# Shaping a minibinder against an Acetobacter transglycosylase

How does a small helical protein cover a surface where greasy side chains sit among charged ones? Burying aromatic rings and prolines usually pays, but nearby arginines and exposed backbone need polar partners to replace the water they lose. That is the problem facing a 93-residue minibinder against a transglycosylase SLT domain-containing protein from Acetobacter. All structures and binding outcomes here come from computation, not measurement.

Target sequence: MSGLYLPHVHALWVQPALAALPASLNTLSAQQGVLGIGNTESAGYRYIKQIGSGPALGFWQMEPATHDDAWANFIRFRPALQTALIGLLGGKGACAQRLADTPLYAAAMCRVQLYRAPMALPPAYNATAWATFWKTYYNTNKGAGNIIQATPYFQNAMGVT

Starting binder: SKREEARELHRSFEKEIRQMLEFLKRVLKSVPPENRDDLIDSFERRVDRFMAEFFEAFAEASDGDPEAKRLMKRLLRRLRRKVRRAVRRLRRR

Folding the sequences together gives this model.
């Protein structure tokens, strides 16, 4: 079963979301990373809710607790970032349900979570480095085997950017 | 009070820095030994940038209240010392 067409996801959601954020957050590597994360987390942009009983929401599979923690402990101290995210919400409140119903906001929140990492993003066009970074920081609950399975999803994302 | 607000904001920011440090510790377990110092240096630069951004946002929000700013500078200096101690321990390994 096929998911969404990656060039559309890139053009309609990932590019505009990152373009709305402070300029330093909008790099080619960040675009490839965010597109790749949604690709691997939602099996080709097929799911907006975690399969099974887990709480993750949206194509980027962010948990409500992670969303709320980012607002309370990171976004709150960054007025430019806060203003940009409020703009992407389009007048809606910043609750975790927006991750499921507002893909622009969800893509931007994925980028915010990556910004919280203790190191710089991997280089553009390096799918293995991106899969490793994703597993190490974004999706920390699974073993190293998921890096191998995720690498093609990042390679495919890099092919359309 | 403005002092209580400053301390609450500082505690929240300190929690964020501690989370970053915990992730750094996990990443360092899997990097080659020759790359550890560069990663730690990058972490320290990122923490310094985040502290500067936090202080600027705080100073703006406090309308330049000099007592609140002095307290926040003291708290951030203390946090910076804690981070430097933790980093020294990581470089030993």
């Amino acid at each position: 079963m096929s998911g969404l067409y990656l060039p559309h996801v890139h053009a309609l959601w990932v590019q505009p979301a990152l373009a709305a954020l402070p300029a330093s957050l909008n790099t080619l590597s960040a675009q490839q990373g965010v597109l790749g994360i949604g690709n691997t987390e939602s099996a080709g942009y097929r799911y907006i809710k975690q399969i099974g009983s887990g709480p993750a929401l949206g194509f980027w599979q962010m948990e409500p607790a992670t969303h709320d923690d980012a607002w309370a402990n990171f976004i709150r101290f960054r007025p430019a970032l806060q203003t940009a995210l409020i703009g992407l919400l389009g007048g809606k409140g910043a609750c975790a349900q927006r991750l499921a119903d507002t893909p622009l906001y969800a893509a931007a929140m994925c980028r915010v979570q990556l910004y919280r990492a203790p190191m710089a993003l991997p280089p553009a066009y390096n799918a293995t480095a991106w899969a490793t970074f994703w597993k190490t920081y974004y999706n920390t609950n699974k073993g190293a085997g998921n890096i191998i399975q995720a690498t093609p999803y990042f390679q495919n994302a890099m092919g359309v950017t | 009070s403005k002092r209580e607000e400053a301390r609450e904001l500082h505690r929240s920011f300190e929690k964020e820095i501690r989370q970053m440090l915990e992730f750094l510790k996990r990443v360092l377990k899997s990097v080659p030994p020759e790359n550890r110092d560069d990663l730690i240096d990058s972490f320290e630069r990122r923490v310094d940038r985040f502290m500067a951004e936090f202080f600027e946002a705080f100073a703006e929000a406090s309308d330049g209240d000099p007592e609140a700013k002095r307290l926040m500078k003291r708290l951030l200096r203390r946090l910076r010392r804690k981070v430097r101690r933790a980093v020294r321990r990581l470089r030993r390994r």

Binder helices 1 and 2 lie across the target, from F77 to the loop carrying P118 and M119. Each step mutates the baseline, meaning the best design so far.

## A57L

Is there room for leucine at position 57 of helix 2? The calculation strongly disfavors A57L. Alanine rests against the target's F77 and P79, while the leucine variant has no reliable binding pose, suggesting a space too tight for a branched side chain.

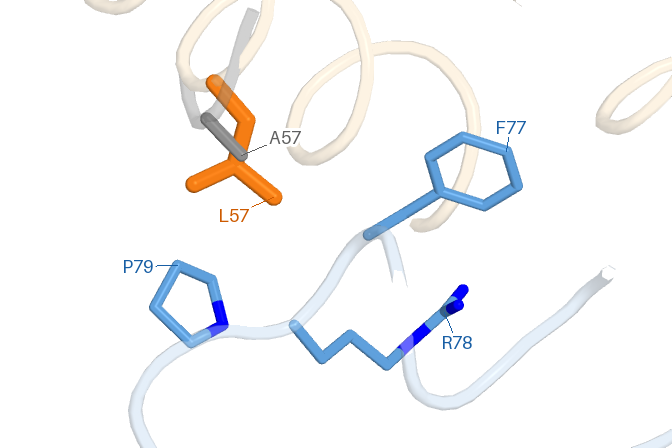
A57L beside target F77, R78 and P79, with the old side chain gray, the new one orange and target residues blue. In every panel, a dashed line is a polar contact in that particular model; a bond that most other predictions lack is treated as absent in the text.

## E8T and S12M

What do threonine and methionine bring to helix 1? E8T with S12M is predicted to be very harmful. E8 forms a salt bridge to target R76, and S12 hydrogen-bonds to target N73 and R76. With both replaced, no convincing complex emerges; lost polar contacts or added bulk could be responsible.

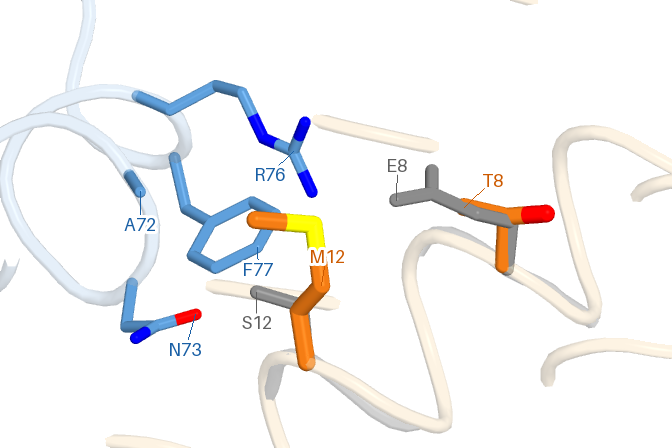
E8T and S12M overlaid on the baseline pose, near target N73, R76 and F77.

## S12A

Does serine 12 need its hydroxyl? S12A is predicted to be harmless, though no improvement. Alanine gives up the hydrogen bonds but still touches target F77, so small size may matter more than polarity. The baseline keeps serine.

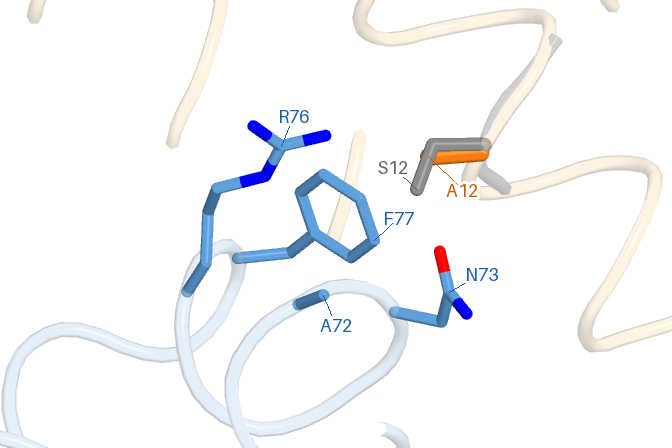
S12A with target N73, R76 and F77.

## F23Q

Can glutamine stand in for a ring on helix 1? F23Q is predicted to bind more tightly and becomes the baseline. Like phenylalanine, glutamine lies against target P118 and Y137, and its amide may better suit a partly wet edge.

Elsewhere, binder V27 shifts from target M119 to Y137, S42 meets target M119, and E53 gains a hydrogen bond to target Y115, while S12 loses its bond to target N73.

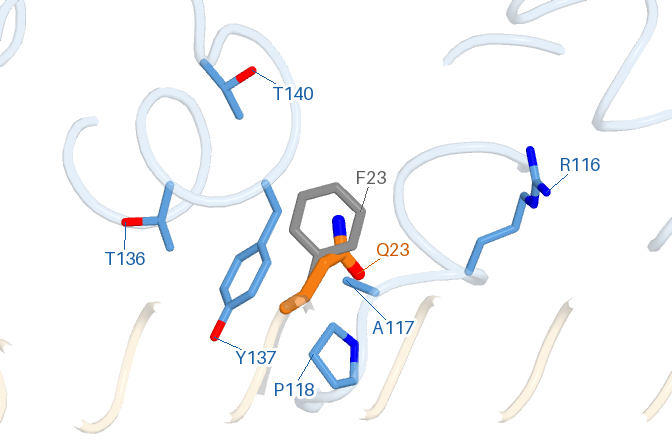
F23Q among target P118, T136 and Y137.

## K15N

What happens when lysine 15 on helix 1 becomes asparagine? The predicted effect of K15N is negative. Lysine pairs with target D69, whereas the shorter, neutral asparagine finds no lasting partner. The missing salt bridge is a likely cause.

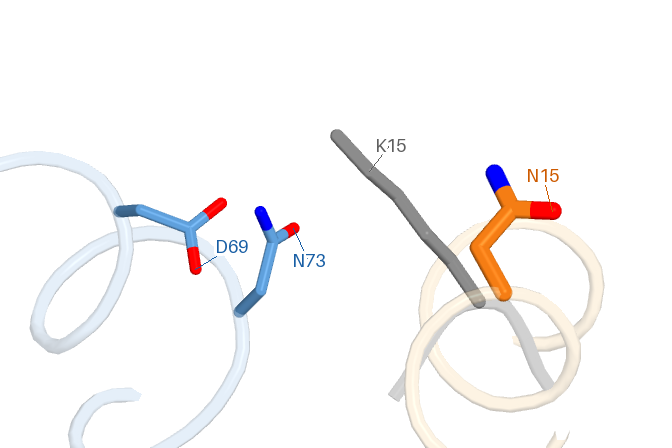
K15N near target D69 and N73.

## R46M

Could methionine do arginine's job on helix 2? R46M is computed to be highly unfavorable. R46 hydrogen-bonds to the backbone of target Y115 and A117 while leaning on Y115, P118 and M119. Methionine cannot donate such bonds, which may explain why the variant finds no settled placement.

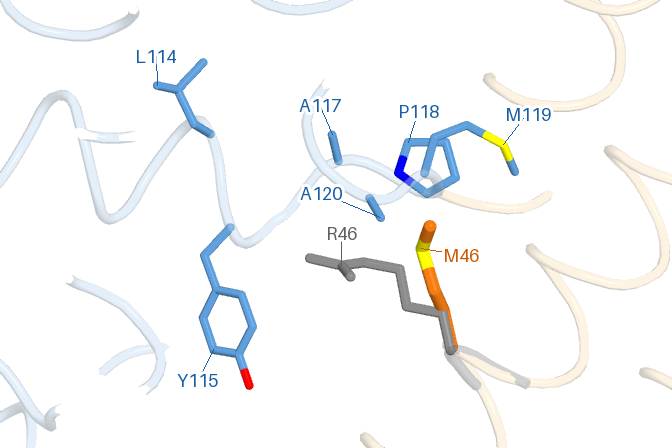
R46M overlaid on the baseline pose, near target Y115, A117, P118 and M119.

## E16R

How does a charge reversal at position 16 fare? E16R is predicted to bind far more weakly. Although close to the target's acidic D69, this helix 1 glutamate touches target F74 and forms a salt bridge with R116. Arginine probably repels R116, and the complex becomes uncertain.

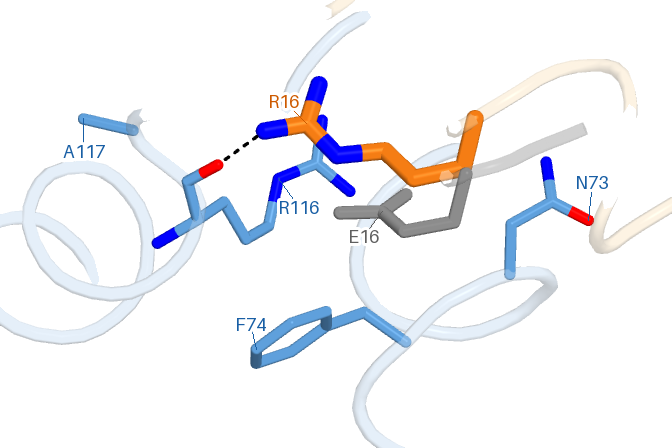
E16R beside target N73, F74 and R116.

## E16I and E53R

What about replacing a glutamate on each binding helix? E16I with E53R is strongly disfavored by the calculation. Besides the E16 salt bridge, this removes the carboxylate that links E53 to target R78 and Y115. No dependable pose remains, and either mutation could be the cause.

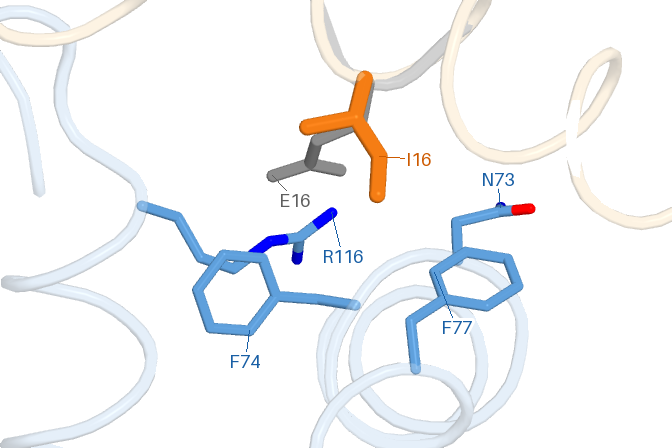
E16I overlaid on the baseline pose, near target F74, F77 and R116.

## E16I and Q19D

Can the acid move one turn along helix 1? E16I with Q19D has a large negative predicted effect. Q19 only grazes target D69 and R116. Aspartate there apparently cannot replace the E16 salt bridge, though the variant's placement is too uncertain to show why.

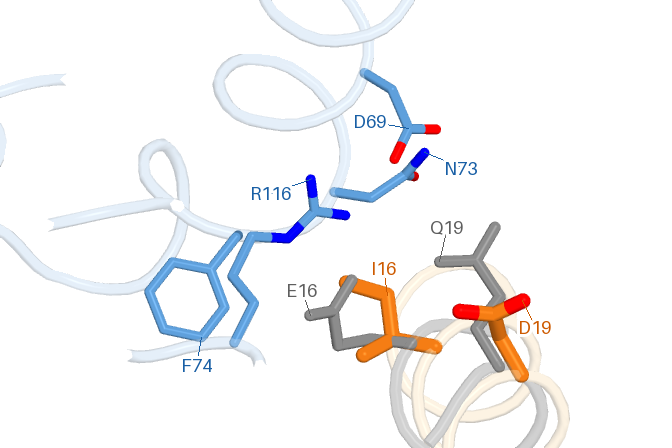
E16I and Q19D overlaid on the baseline pose, near target D69, F74 and R116.

## M20W, L24F, F50W and F54M

How does the hydrophobic face respond to reshaping? Together, M20W, L24F, F50W and F54M are computed to be very unfavorable. In the baseline, M20 meets target P118, L24 brushes that loop, F50 sits against target F74 and Y115, and F54 against F77. The variant has no credible pose, perhaps because the larger rings crowd the interface.

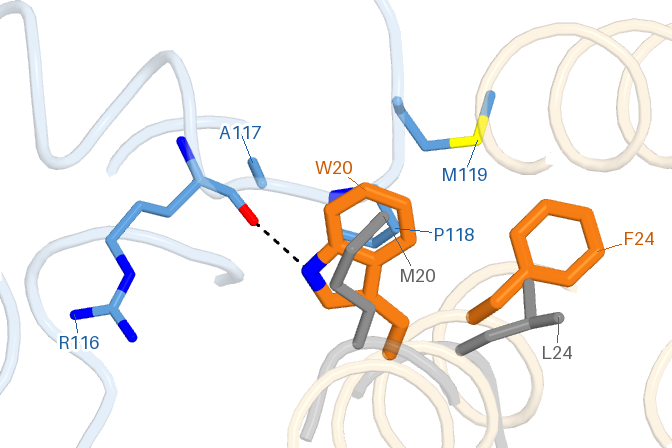
M20W and L24F beside target R116, P118 and M119.

## K15L and E53L

Can leucines replace charges on both helices? K15L with E53L is predicted to bind much more weakly. Leucine cannot reproduce the salt bridges to target D69 and R78, and no clear binding arrangement survives. Leaving those charges unpaired is a plausible cost.

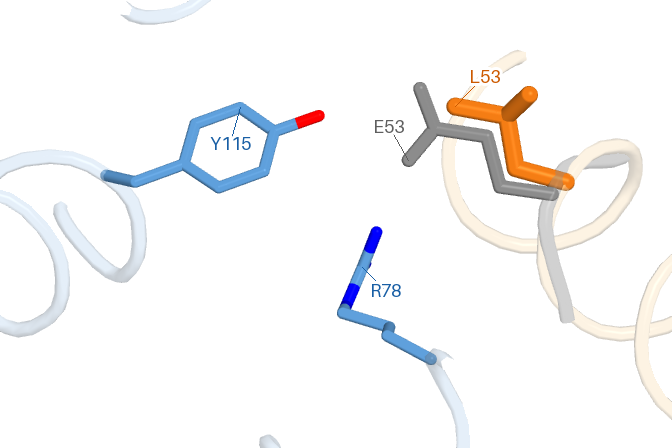
E53L overlaid on the baseline pose, near target R78 and Y115.

## R46K

What does lysine do at position 46? R46K is strongly favored by the calculation and joins the baseline. Lysine keeps the backbone hydrogen bonds to target Y115 and A117 and the packing on Y115 and P118, but leaves M119.

Taken with R46M, this suggests that the site wants a charged donor, and that a compact ammonium group fits better than arginine's broad tip. The contacts alone do not explain so large a gain.

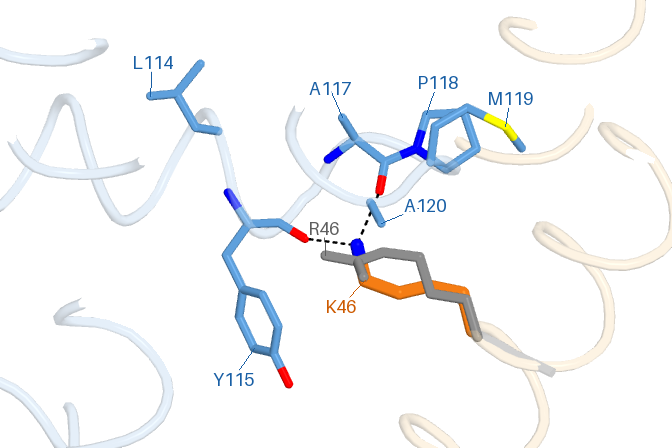
R46K with target Y115, A117, P118 and M119.

## E5F

Does a ring near the start of helix 1 matter? E5F is predicted to be harmful. Neither side chain holds a target contact. Packing shifts elsewhere, with binder F13 leaving target F77 and L24 gaining target P118, but no clear cause stands out.

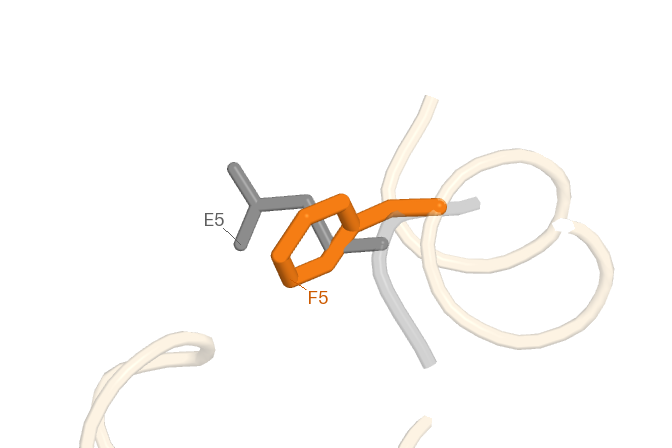
E5F, with no target residue close enough to draw.

## F13Y and L39I

How do two conservative mutations combine? F13Y with L39I is computed to be markedly unfavorable. On helix 2, isoleucine retains leucine's contact with target M119. On helix 1, the ring moves from target F77 to R78, and binder E53 loses its salt bridge to R78. That loss may be the cost, but neither mutation is tested alone.

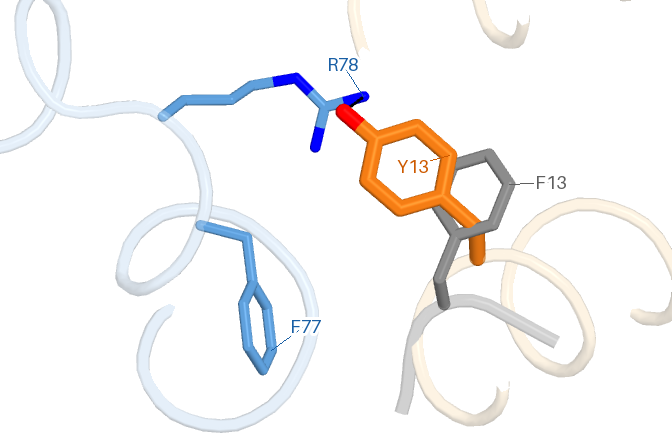
F13Y beside target F77 and R78.

## F13Y, Q19R, S42Q and G64D

What if F13Y comes with Q19R, S42Q and G64D? This set is predicted to be helpful, and all four are carried forward. Y13 now stays on target F77. R19 replaces a glancing contact with packing against target R116 and a hydrogen bond to its backbone, despite their like charges. On helix 2, Q42 keeps serine's contact with target M119 and also bonds to the backbone of A120. Loop position 64 has no steady contact either way.

The new backbone bonds are a plausible explanation, although credit cannot be divided.

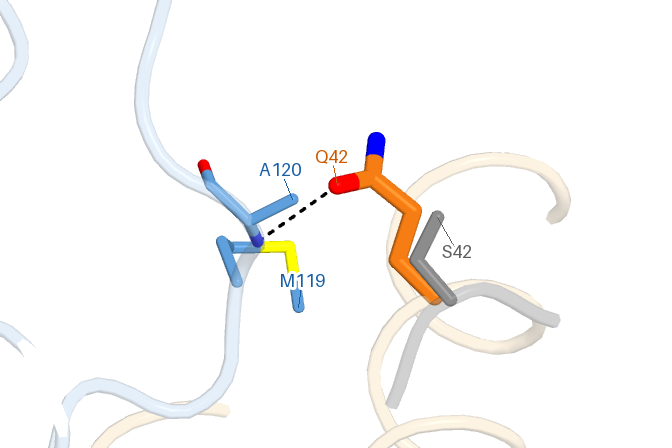
S42Q next to target M119 and A120.

## L9G and R89E

What follows from glycine in helix 1 and a charge reversal in helix 3? The predicted effect of L9G with R89E is positive, and both enter the baseline. Leucine presses on target F77, which glycine hardly reaches, and binder position 89 stays out of steady contact.

Binder S12 switches its hydrogen bond from target R76 to N73, while Y13 and F43 lose their packing on target F77 and P118, respectively. These changes do not account for the gain.

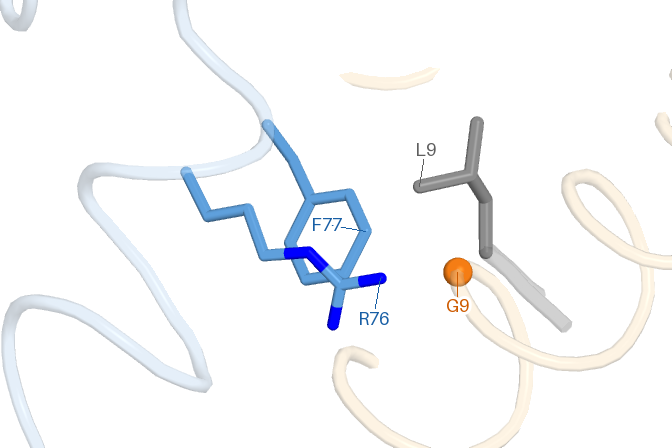
L9G near target R76 and F77.

## E8A

Does position 8 need its charge? E8A is computed to be about neutral, so the baseline stands. The salt bridge to target R76 gives way to faint contact with R76 and F77. Exposed ion pairs often contribute little, which may be the case here.

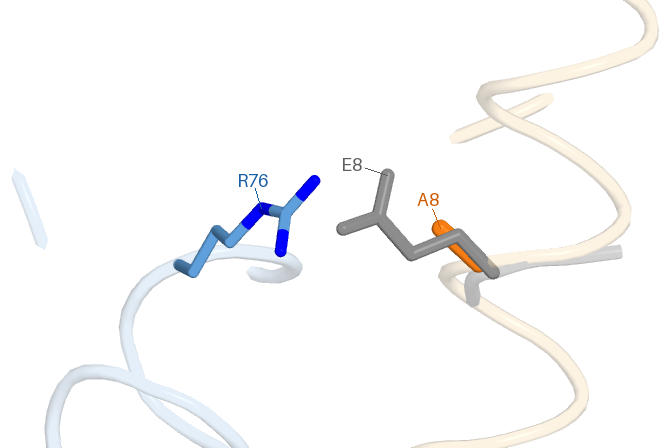
E8A beside target R76.

## The resulting design

The best design carries L9G, F13Y, Q19R, F23Q, S42Q, R46K, G64D and R89E. It is predicted to bind far more tightly than the start, with a confidently modelled interface.

Final binder: SKREEAREGHRSYEKEIRRMLEQLKRVLKSVPPENRDDLIDQFERKVDRFMAEFFEAFAEASDDDPEAKRLMKRLLRRLRRKVRRAVRELRRR

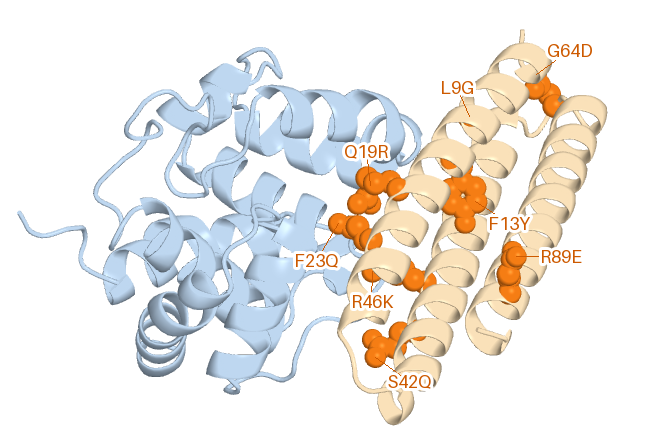
The final complex, with the target pale blue, the binder pale orange and side chains that differ from the start as orange spheres.

## What this target wants

The predictions favor a hydrogen-bond donor at binder position 46 for the backbone of target Y115 and A117, with lysine well ahead of arginine. They also prefer glutamine to phenylalanine at 23, against target P118 and Y137. R19 and Q42 add backbone bonds, though their support comes only as part of a group.

The favored designs keep E16 opposite target R116 and E53 opposite target R78, and lysine does better than asparagine at 15. Their hydrophobic contact comes from M20 and L39 on the target's P118–M119 loop, V27 on target Y137, F50 on target F74 and Y115, and F54 on target F77. Small residues appear to suit positions 12 and 57, while the charge at 8 seems dispensable.

The calculations argue against swapping the central charged residues for hydrophobic or opposite ones, putting leucine at 57, or enlarging several packing residues at once.